The starting design is an antibody Fv against ribosomal protein S9 from Ochrophyta.

Target: MIENNINLFTGIGKRKTSVAKVFLKEGSGILTVNNKSFDDFFSGIKEEQEFIKSPFLLVDLSNQYNIDIKVKGGGISSQLDAIRLAIAKAVCMINSNYRQILNQKLMLRRDSRIKERRKYGLKKARKASQYSKR

Starting design: VH: EVQLQQSGAELVRPGALVKLSCKASGFSVRRRKIHWVKQRPEQGLEWIGWILRLVDLTIYDPRFRGKASITADTSSNTAYLQLSSLTSEDAAVYYCATVSPNVIGSLHYWGQGTTLTVSA VL: DIQMTQSPSSLFASLGGKVTITCKASQDIEKFLAWFQHKPGKGPRLLIHYASRLAPGIPSRFSGSGSGRDYSFSISNLEPEDIATYYCLQSSGDPTFGGGTKLEIK

The two are predicted to dock like this:
Amino acid sequence: MIENNINLFTGIGKRKTSVAKVFLKEGSGILTVNNKSFDDFFSGIKEEQEFIKSPFLLVDLSNQYNIDIKVKGGGISSQLDAIRLAIAKAVCMINSNYRQILNQKLMLRRDSRIKERRKYGLKKARKASQYSKR
Amino acid sequence: EVQLQQSGAELVRPGALVKLSCKASGFSVRRRKIHWVKQRPEQGLEWIGWILRLVDLTIYDPRFRGKASITADTSSNTAYLQLSSLTSEDAAVYYCATVSPNVIGSLHYWGQGTTLTVSA
Amino acid sequence: DIQMTQSPSSLFASLGGKVTITCKASQDIEKFLAWFQHKPGKGPRLLIHYASRLAPGIPSRFSGSGSGRDYSFSISNLEPEDIATYYCLQSSGDPTFGGGTKLEIK
Repeated sequence: MIENNINLFTGIGKRKTSVAKVFLKEGSGILTVNNKSFDDFFSGIKEEQEFIKSPFLLVDLSNQYNIDIKVKGGGISSQLDAIRLAIAKAVCMINSNYRQILNQKLMLRRDSRIKERRKYGLKKARKASQYSKR
Repeated sequence: EVQLQQSGAELVRPGALVKLSCKASGFSVRRRKIHWVKQRPEQGLEWIGWILRLVDLTIYDPRFRGKASITADTSSNTAYLQLSSLTSEDAAVYYCATVSPNVIGSLHYWGQGTTLTVSA
Repeated sequence: DIQMTQSPSSLFASLGGKVTITCKASQDIEKFLAWFQHKPGKGPRLLIHYASRLAPGIPSRFSGSGSGRDYSFSISNLEPEDIATYYCLQSSGDPTFGGGTKLEIK
């Protein structure tokens, strides 16, 4: 048997006591958290699955990678933040130019997007980034 | 099925403002980038910018800053391109476009285009 | 901003023949390069993504290759319907199109 899948991208994210490790492999967009579906692991917050995947959306990648997440420690909010950061770091391995794009849009920071929806330029850590004003 | 339905042709005067629309079906404009592209016969395709409402971010090519304004309304599932201070250089066909899960890093679905004519 | 230099700007070819179009990026774009067909009155049609992968429903007579900064696109067994303008698009950074190649068939 010849196994030729050498493009495994990884990232580690931390938030408070939460640590997440993410493994990306080309696939159909299957996402697992500690060997469970997102909904099974994080019941009642299905919409947050979209937010943790936002690094993919920012670089026009959609459902082309299976996402295997191992997470430990902390509560739900800090685990989601750790996972999003881990995903962002793993996405940076797919294309070296993505680090600049994701850093510019503050996706490589520890801040949670779960607290509220707001313009990127409104957070203190993202004041250097500009959203378009017209 | 994914579709992008654009508004009809526009005839406008120089100095005016126009707002072009792109209604999505088969997906939510909140959860996918909507790109806008300008096409002039002699200058080819030019990327204008994109919006992603999930994170409230809009990005423009520098050549379109001050000219273009991209917005999206999630309740009507429609993206908009507003062009201000129109000149003959703005006369073009304008497309909206988006990605798909079957394609890596590229614009798979396109609207039919909106022709903008600028005349006195 | 990543600039794309596409050549040639125009081509003439015979039915059943083969053409090759190139795009060169100003920096390494790591295969994040697509090829489009554009005909008057229609929206662009995606042919190739990720340098060499056929888009859904695209016949295999279209092909792409390349890496780093240098990318090629070919059409074999040319048909009358292939009369169009062809563009590359990089998506490694904020998207930019090549200048286009007008293909005419005799």

Numbering is sequential along each chain, rather than by an antibody scheme. Every structure here, like every gain, loss or tie, is computed rather than measured.

Heavy-chain Trp50 and Leu52 rest against target Leu58, while heavy-chain Lys33 pairs with target Asp60, and heavy-chain Arg30 and Arg31 with target Glu50. The light chain mainly covers target Ile94 through Tyr98. Each variant is compared with the parent, the best design so far.

## Heavy-chain position 33

Problem: Does heavy-chain Lys33Arg, exchanging positive side chains in CDR-H1, matter?

Solution: Predicted affinity is higher, and this variant becomes the parent. Both residues form a salt bridge with target Asp60 and a hydrogen bond to the target Leu58 backbone, but packing moves from Leu58 to Asp60. Arginine's broad guanidinium group may serve both partners better, outweighing a lost backbone hydrogen bond at heavy-chain Gly105.

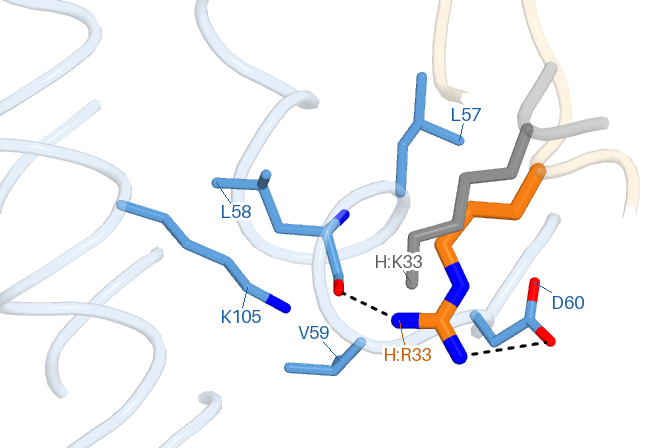
Heavy-chain Lys33Arg, old side chain gray and new orange, with target residues including Leu58 and Asp60 in blue. Here and below, any dashes link polar atoms that lie close in one sampled model; the text counts only contacts that most of the models share.

## Heavy-chain position 55

Problem: What does heavy-chain Val55Ile do in CDR-H2?

Solution: The modelled interaction gets weaker, so valine stays. Valine touches target Arg109, whereas isoleucine lies against target Leu58. That hydrophobic pairing looks reasonable, and the contacts do not explain the loss.

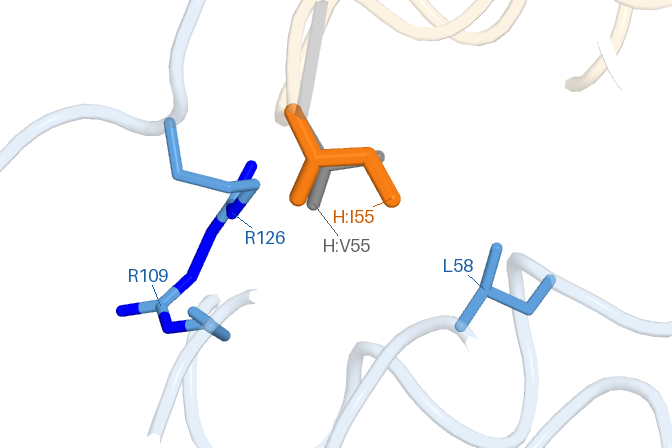
Heavy-chain Val55Ile near target Leu58, Arg109 and Arg126, with the parent overlaid on the variant's pose.

## Heavy-chain position 102

Problem: How does heavy-chain Asn102Ser, in CDR-H3, fare?

Solution: It is predicted to be tolerated, and the parent stays. Neither residue holds a lasting target contact, which probably explains the tie, although heavy-chain Trp50 and Val55 lose some packing.

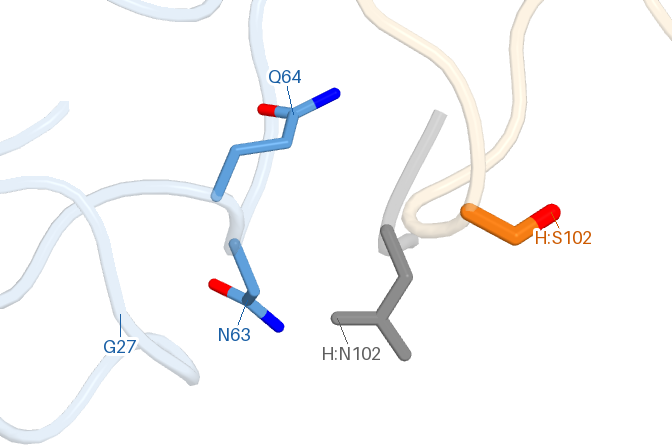
Heavy-chain Asn102Ser with target Gly27, Asn63 and Gln64.

## Heavy-chain positions 33 and 104

Problem: What happens when heavy-chain Arg33Gln accompanies heavy-chain Ile104Leu in CDR-H3?

Solution: Predicted affinity is far lower, and neither edit is kept. In the parent, Arg33 pairs with target Asp60 and Ile104 touches target Gln64; the variant cannot be placed reliably. Losing the charge is a plausible cause, but the two edits are not separated.

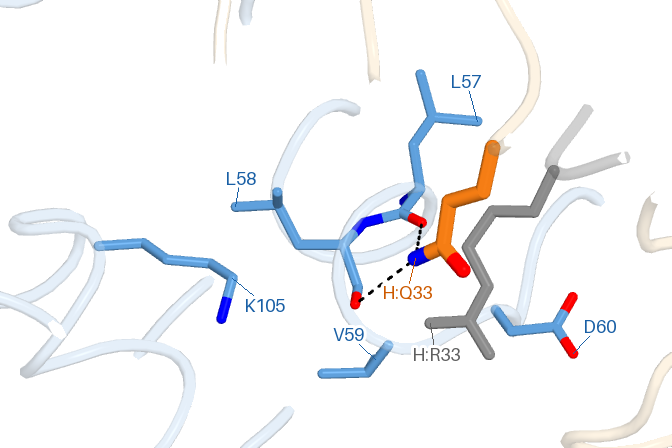
Heavy-chain Arg33Gln with target Leu58, Asp60 and their neighbours.

## Proline at heavy-chain 33

Problem: What about heavy-chain Arg33Pro alone?

Solution: The edit is predicted to be severely damaging and is dropped. No dependable binding geometry emerges. Proline cannot reproduce arginine's bonds to target Asp60 and Leu58, and its ring may also distort the loop.

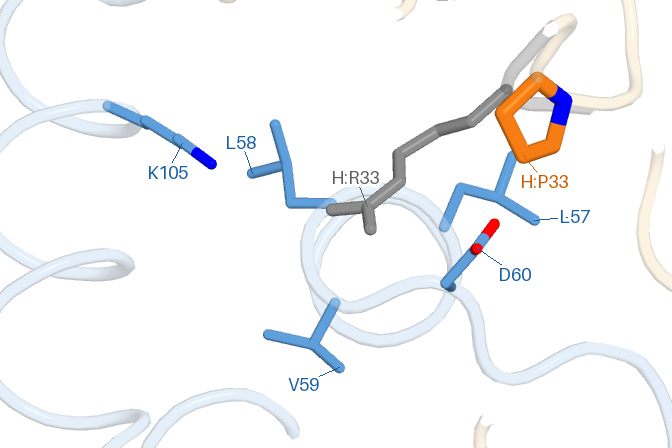
Heavy-chain Arg33Pro overlaid on the parent's pose, near target Leu58 and Asp60.

## Glycine at heavy-chain 33

Problem: How does the flexible alternative, heavy-chain Arg33Gly, compare?

Solution: The modelled interaction gets much weaker, the placement is uncertain, and arginine stays. Since rigid and flexible replacements both suffer, the likely common cause is losing the long, positive side chain that reaches target Asp60.

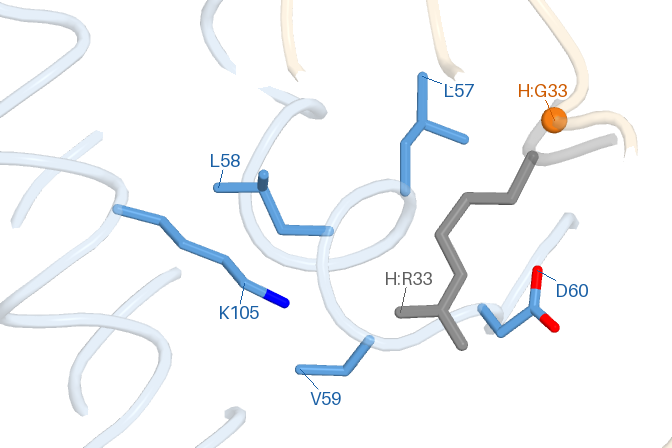
Heavy-chain Arg33Gly overlaid on the parent's pose, beside target Leu58 and Asp60.

## Light-chain position 93

Problem: Does light-chain Gly93Ser, in CDR-L3, make a difference?

Solution: Predicted affinity is about the same, so the parent stands. Glycine only grazes target Ile101, and serine finds no steady partner, suggesting that this position contributes little.

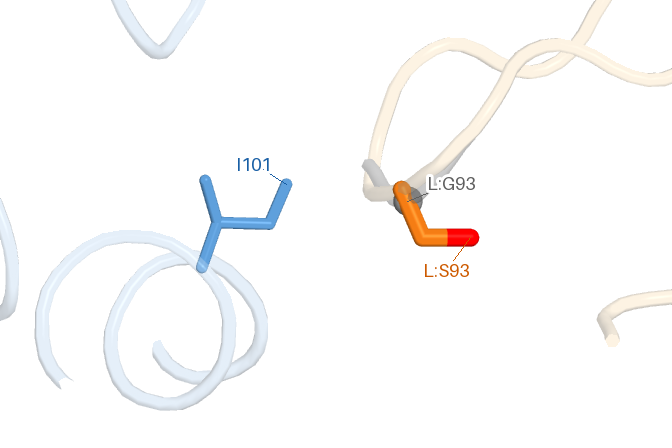
Light-chain Gly93Ser with target Ile101.

## Heavy-chain 57 and light-chain 29

Problem: What follows from heavy-chain Leu57Ala in CDR-H2 together with light-chain Ile29Leu in CDR-L1?

Solution: The pair is predicted to be advantageous, and both edits enter the parent. Alanine still touches target Lys105, while light-chain position 29 loses its faint contact with target Asn95 and Asn97. Heavy-chain Trp50 switches from target Lys105 to Ile101, heavy-chain Val55 switches from target Arg109 to Leu58, and heavy-chain Arg33 gains target Val59. This more hydrophobic packing may explain the gain, though neither edit can be credited alone.

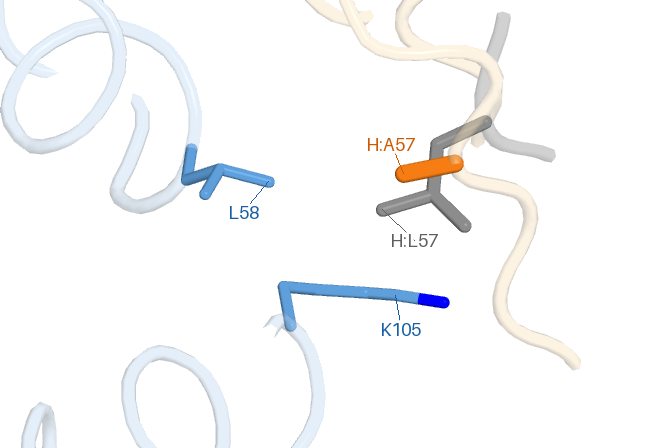
Heavy-chain Leu57Ala with target Leu58 and Lys105.

## Heavy-chain position 57

Problem: What does the added bulk of heavy-chain Ala57Val do?

Solution: The modelled interaction is essentially unchanged, and alanine stays. Valine keeps the contact with target Lys105 and adds Leu58, but heavy-chain Ile59 loses target Ile101. The changes may cancel.

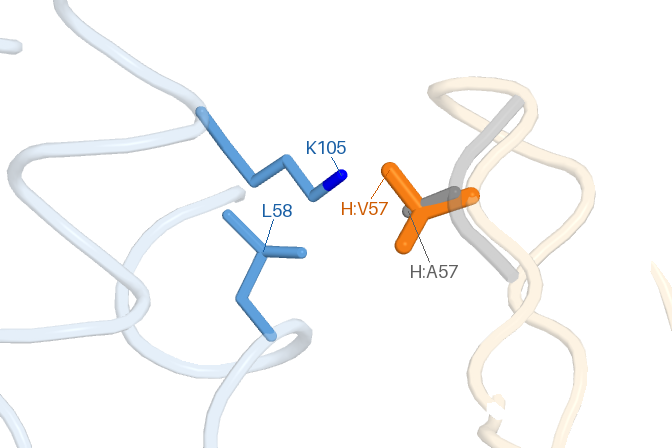
Heavy-chain Ala57Val with target Leu58 and Lys105.

## Heavy-chain 99 and light-chain 92

Problem: How do heavy-chain Val99Thr in CDR-H3 and light-chain Ser92Asp in CDR-L3 fare together?

Solution: Predicted affinity is much lower, and both are discarded. In the parent, Val99 lies against target Asp60, and Ser92 hydrogen-bonds to target Asn95 and Asn97. The variant has no trustworthy pose. Aspartate might upset those bonds, or threonine might alter the surroundings of Asp60; either or both could be responsible.

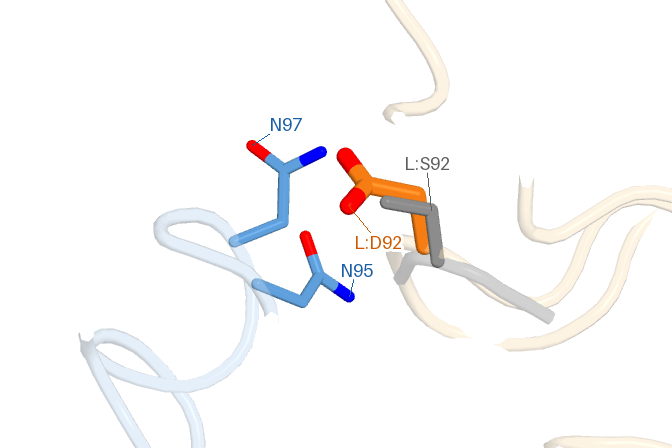
Light-chain Ser92Asp overlaid on the parent's pose, near target Asn95 and Asn97.

## Heavy-chain position 105

Problem: What comes of adding a positive charge to CDR-H3 through heavy-chain Gly105Arg?

Solution: The modelled interaction gets far weaker, so glycine remains. Glycine just brushes target Asp60 and Leu61. Arginine presses against both and target Tyr98, and hydrogen-bonds to the target Val59 backbone. However, Asp60 loses its salt bridge with heavy-chain Arg33 and its hydrogen bond with heavy-chain His35. The newcomer appears to displace better contacts than it makes.

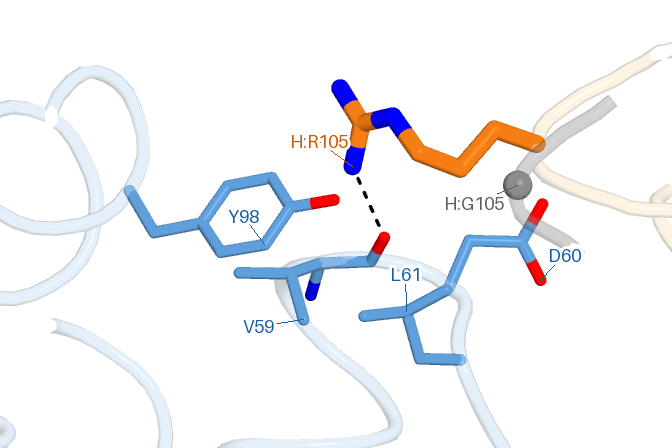
Heavy-chain Gly105Arg with target Val59, Asp60, Leu61 and Tyr98.

## Light-chain position 91

Problem: What is the effect of light-chain Ser91Asn in CDR-L3?

Solution: The modelled interaction gets stronger, making this variant the parent. Serine scarcely reaches target Tyr98, whereas asparagine hydrogen-bonds to target Asp60. Its longer, neutral amide plausibly supplies a donor without displacing the others, although the pose also shifts and may contribute.

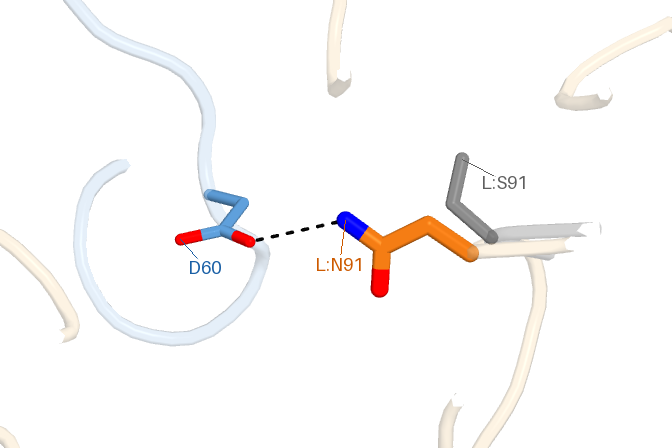
Light-chain Ser91Asn with target Asp60.

## Heavy-chain position 31

Problem: What does reversing a CDR-H1 charge with heavy-chain Arg31Glu do?

Solution: Predicted affinity hardly changes, and the parent is retained. A salt bridge with target Glu50 gives way to packing between like charges, and the pose shifts. The contacts alone do not explain the tie; perhaps this bridge is worth little, or the shift compensates.

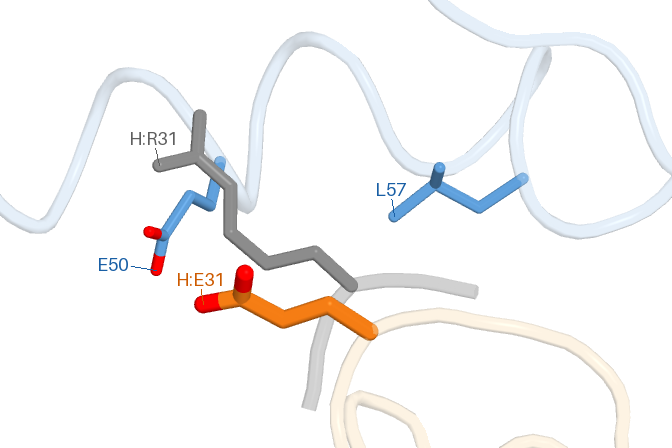
Heavy-chain Arg31Glu with target Glu50 and Leu57.

## Heavy-chain positions 33 and 57

Problem: What results from combining heavy-chain Arg33Ala and Ala57Tyr?

Solution: The combination is predicted to be highly damaging and is not kept. Its position on the target is unresolved. Alanine cannot pair with target Asp60, echoing the earlier arginine replacements, but tyrosine might also crowd target Lys105, which Ala57 touches in the parent.

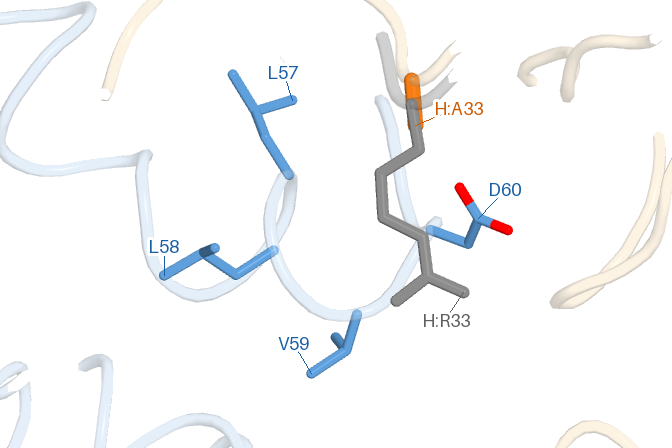
Heavy-chain Arg33Ala overlaid on the parent's pose, near target Leu58 and Asp60.

## What the target wants

The best design carries heavy-chain Lys33Arg and Leu57Ala with light-chain Ile29Leu and Ser91Asn. Its predicted affinity is far higher than at the start, and its interface is modelled with confidence.

Final design: VH: EVQLQQSGAELVRPGALVKLSCKASGFSVRRRRIHWVKQRPEQGLEWIGWILRLVDATIYDPRFRGKASITADTSSNTAYLQLSSLTSEDAAVYYCATVSPNVIGSLHYWGQGTTLTVSA VL: DIQMTQSPSSLFASLGGKVTITCKASQDLEKFLAWFQHKPGKGPRLLIHYASRLAPGIPSRFSGSGSGRDYSFSISNLEPEDIATYYCLQNSGDPTFGGGTKLEIK

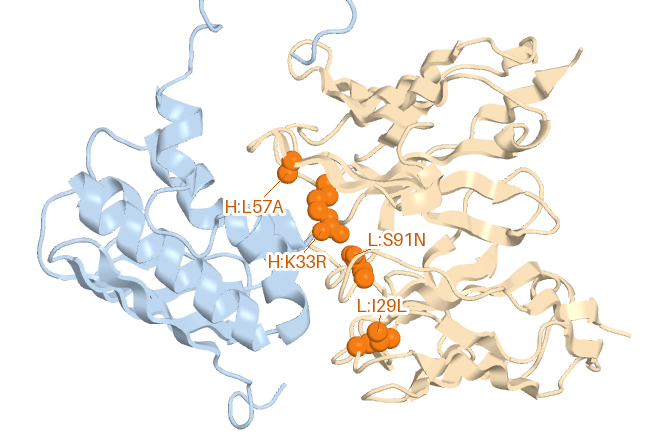
The final complex, target pale blue and binder pale orange, with side chains that differ from the start as orange spheres.

Above all, the predictions favor surrounding target Asp60 with compatible partners: arginine at heavy-chain 33, supported by hydrogen bonds from heavy-chain His35 and light-chain Asn91. Target Leu58 and Ile101 take hydrophobic cover from heavy-chain Trp50, Leu52, Val55 and Ile59, with alanine or valine suiting heavy-chain 57. Target Ile94 through Tyr98 meets aromatic light-chain Phe32 and polar groups such as light-chain Ser92.

The predictions disfavor removing the positive side chain at heavy-chain 33, putting arginine at heavy-chain 105 or isoleucine at heavy-chain 55, and combining heavy-chain Val99Thr with light-chain Ser92Asp. They favor adding to the bonds around target Asp60 while leaving its salt bridge intact.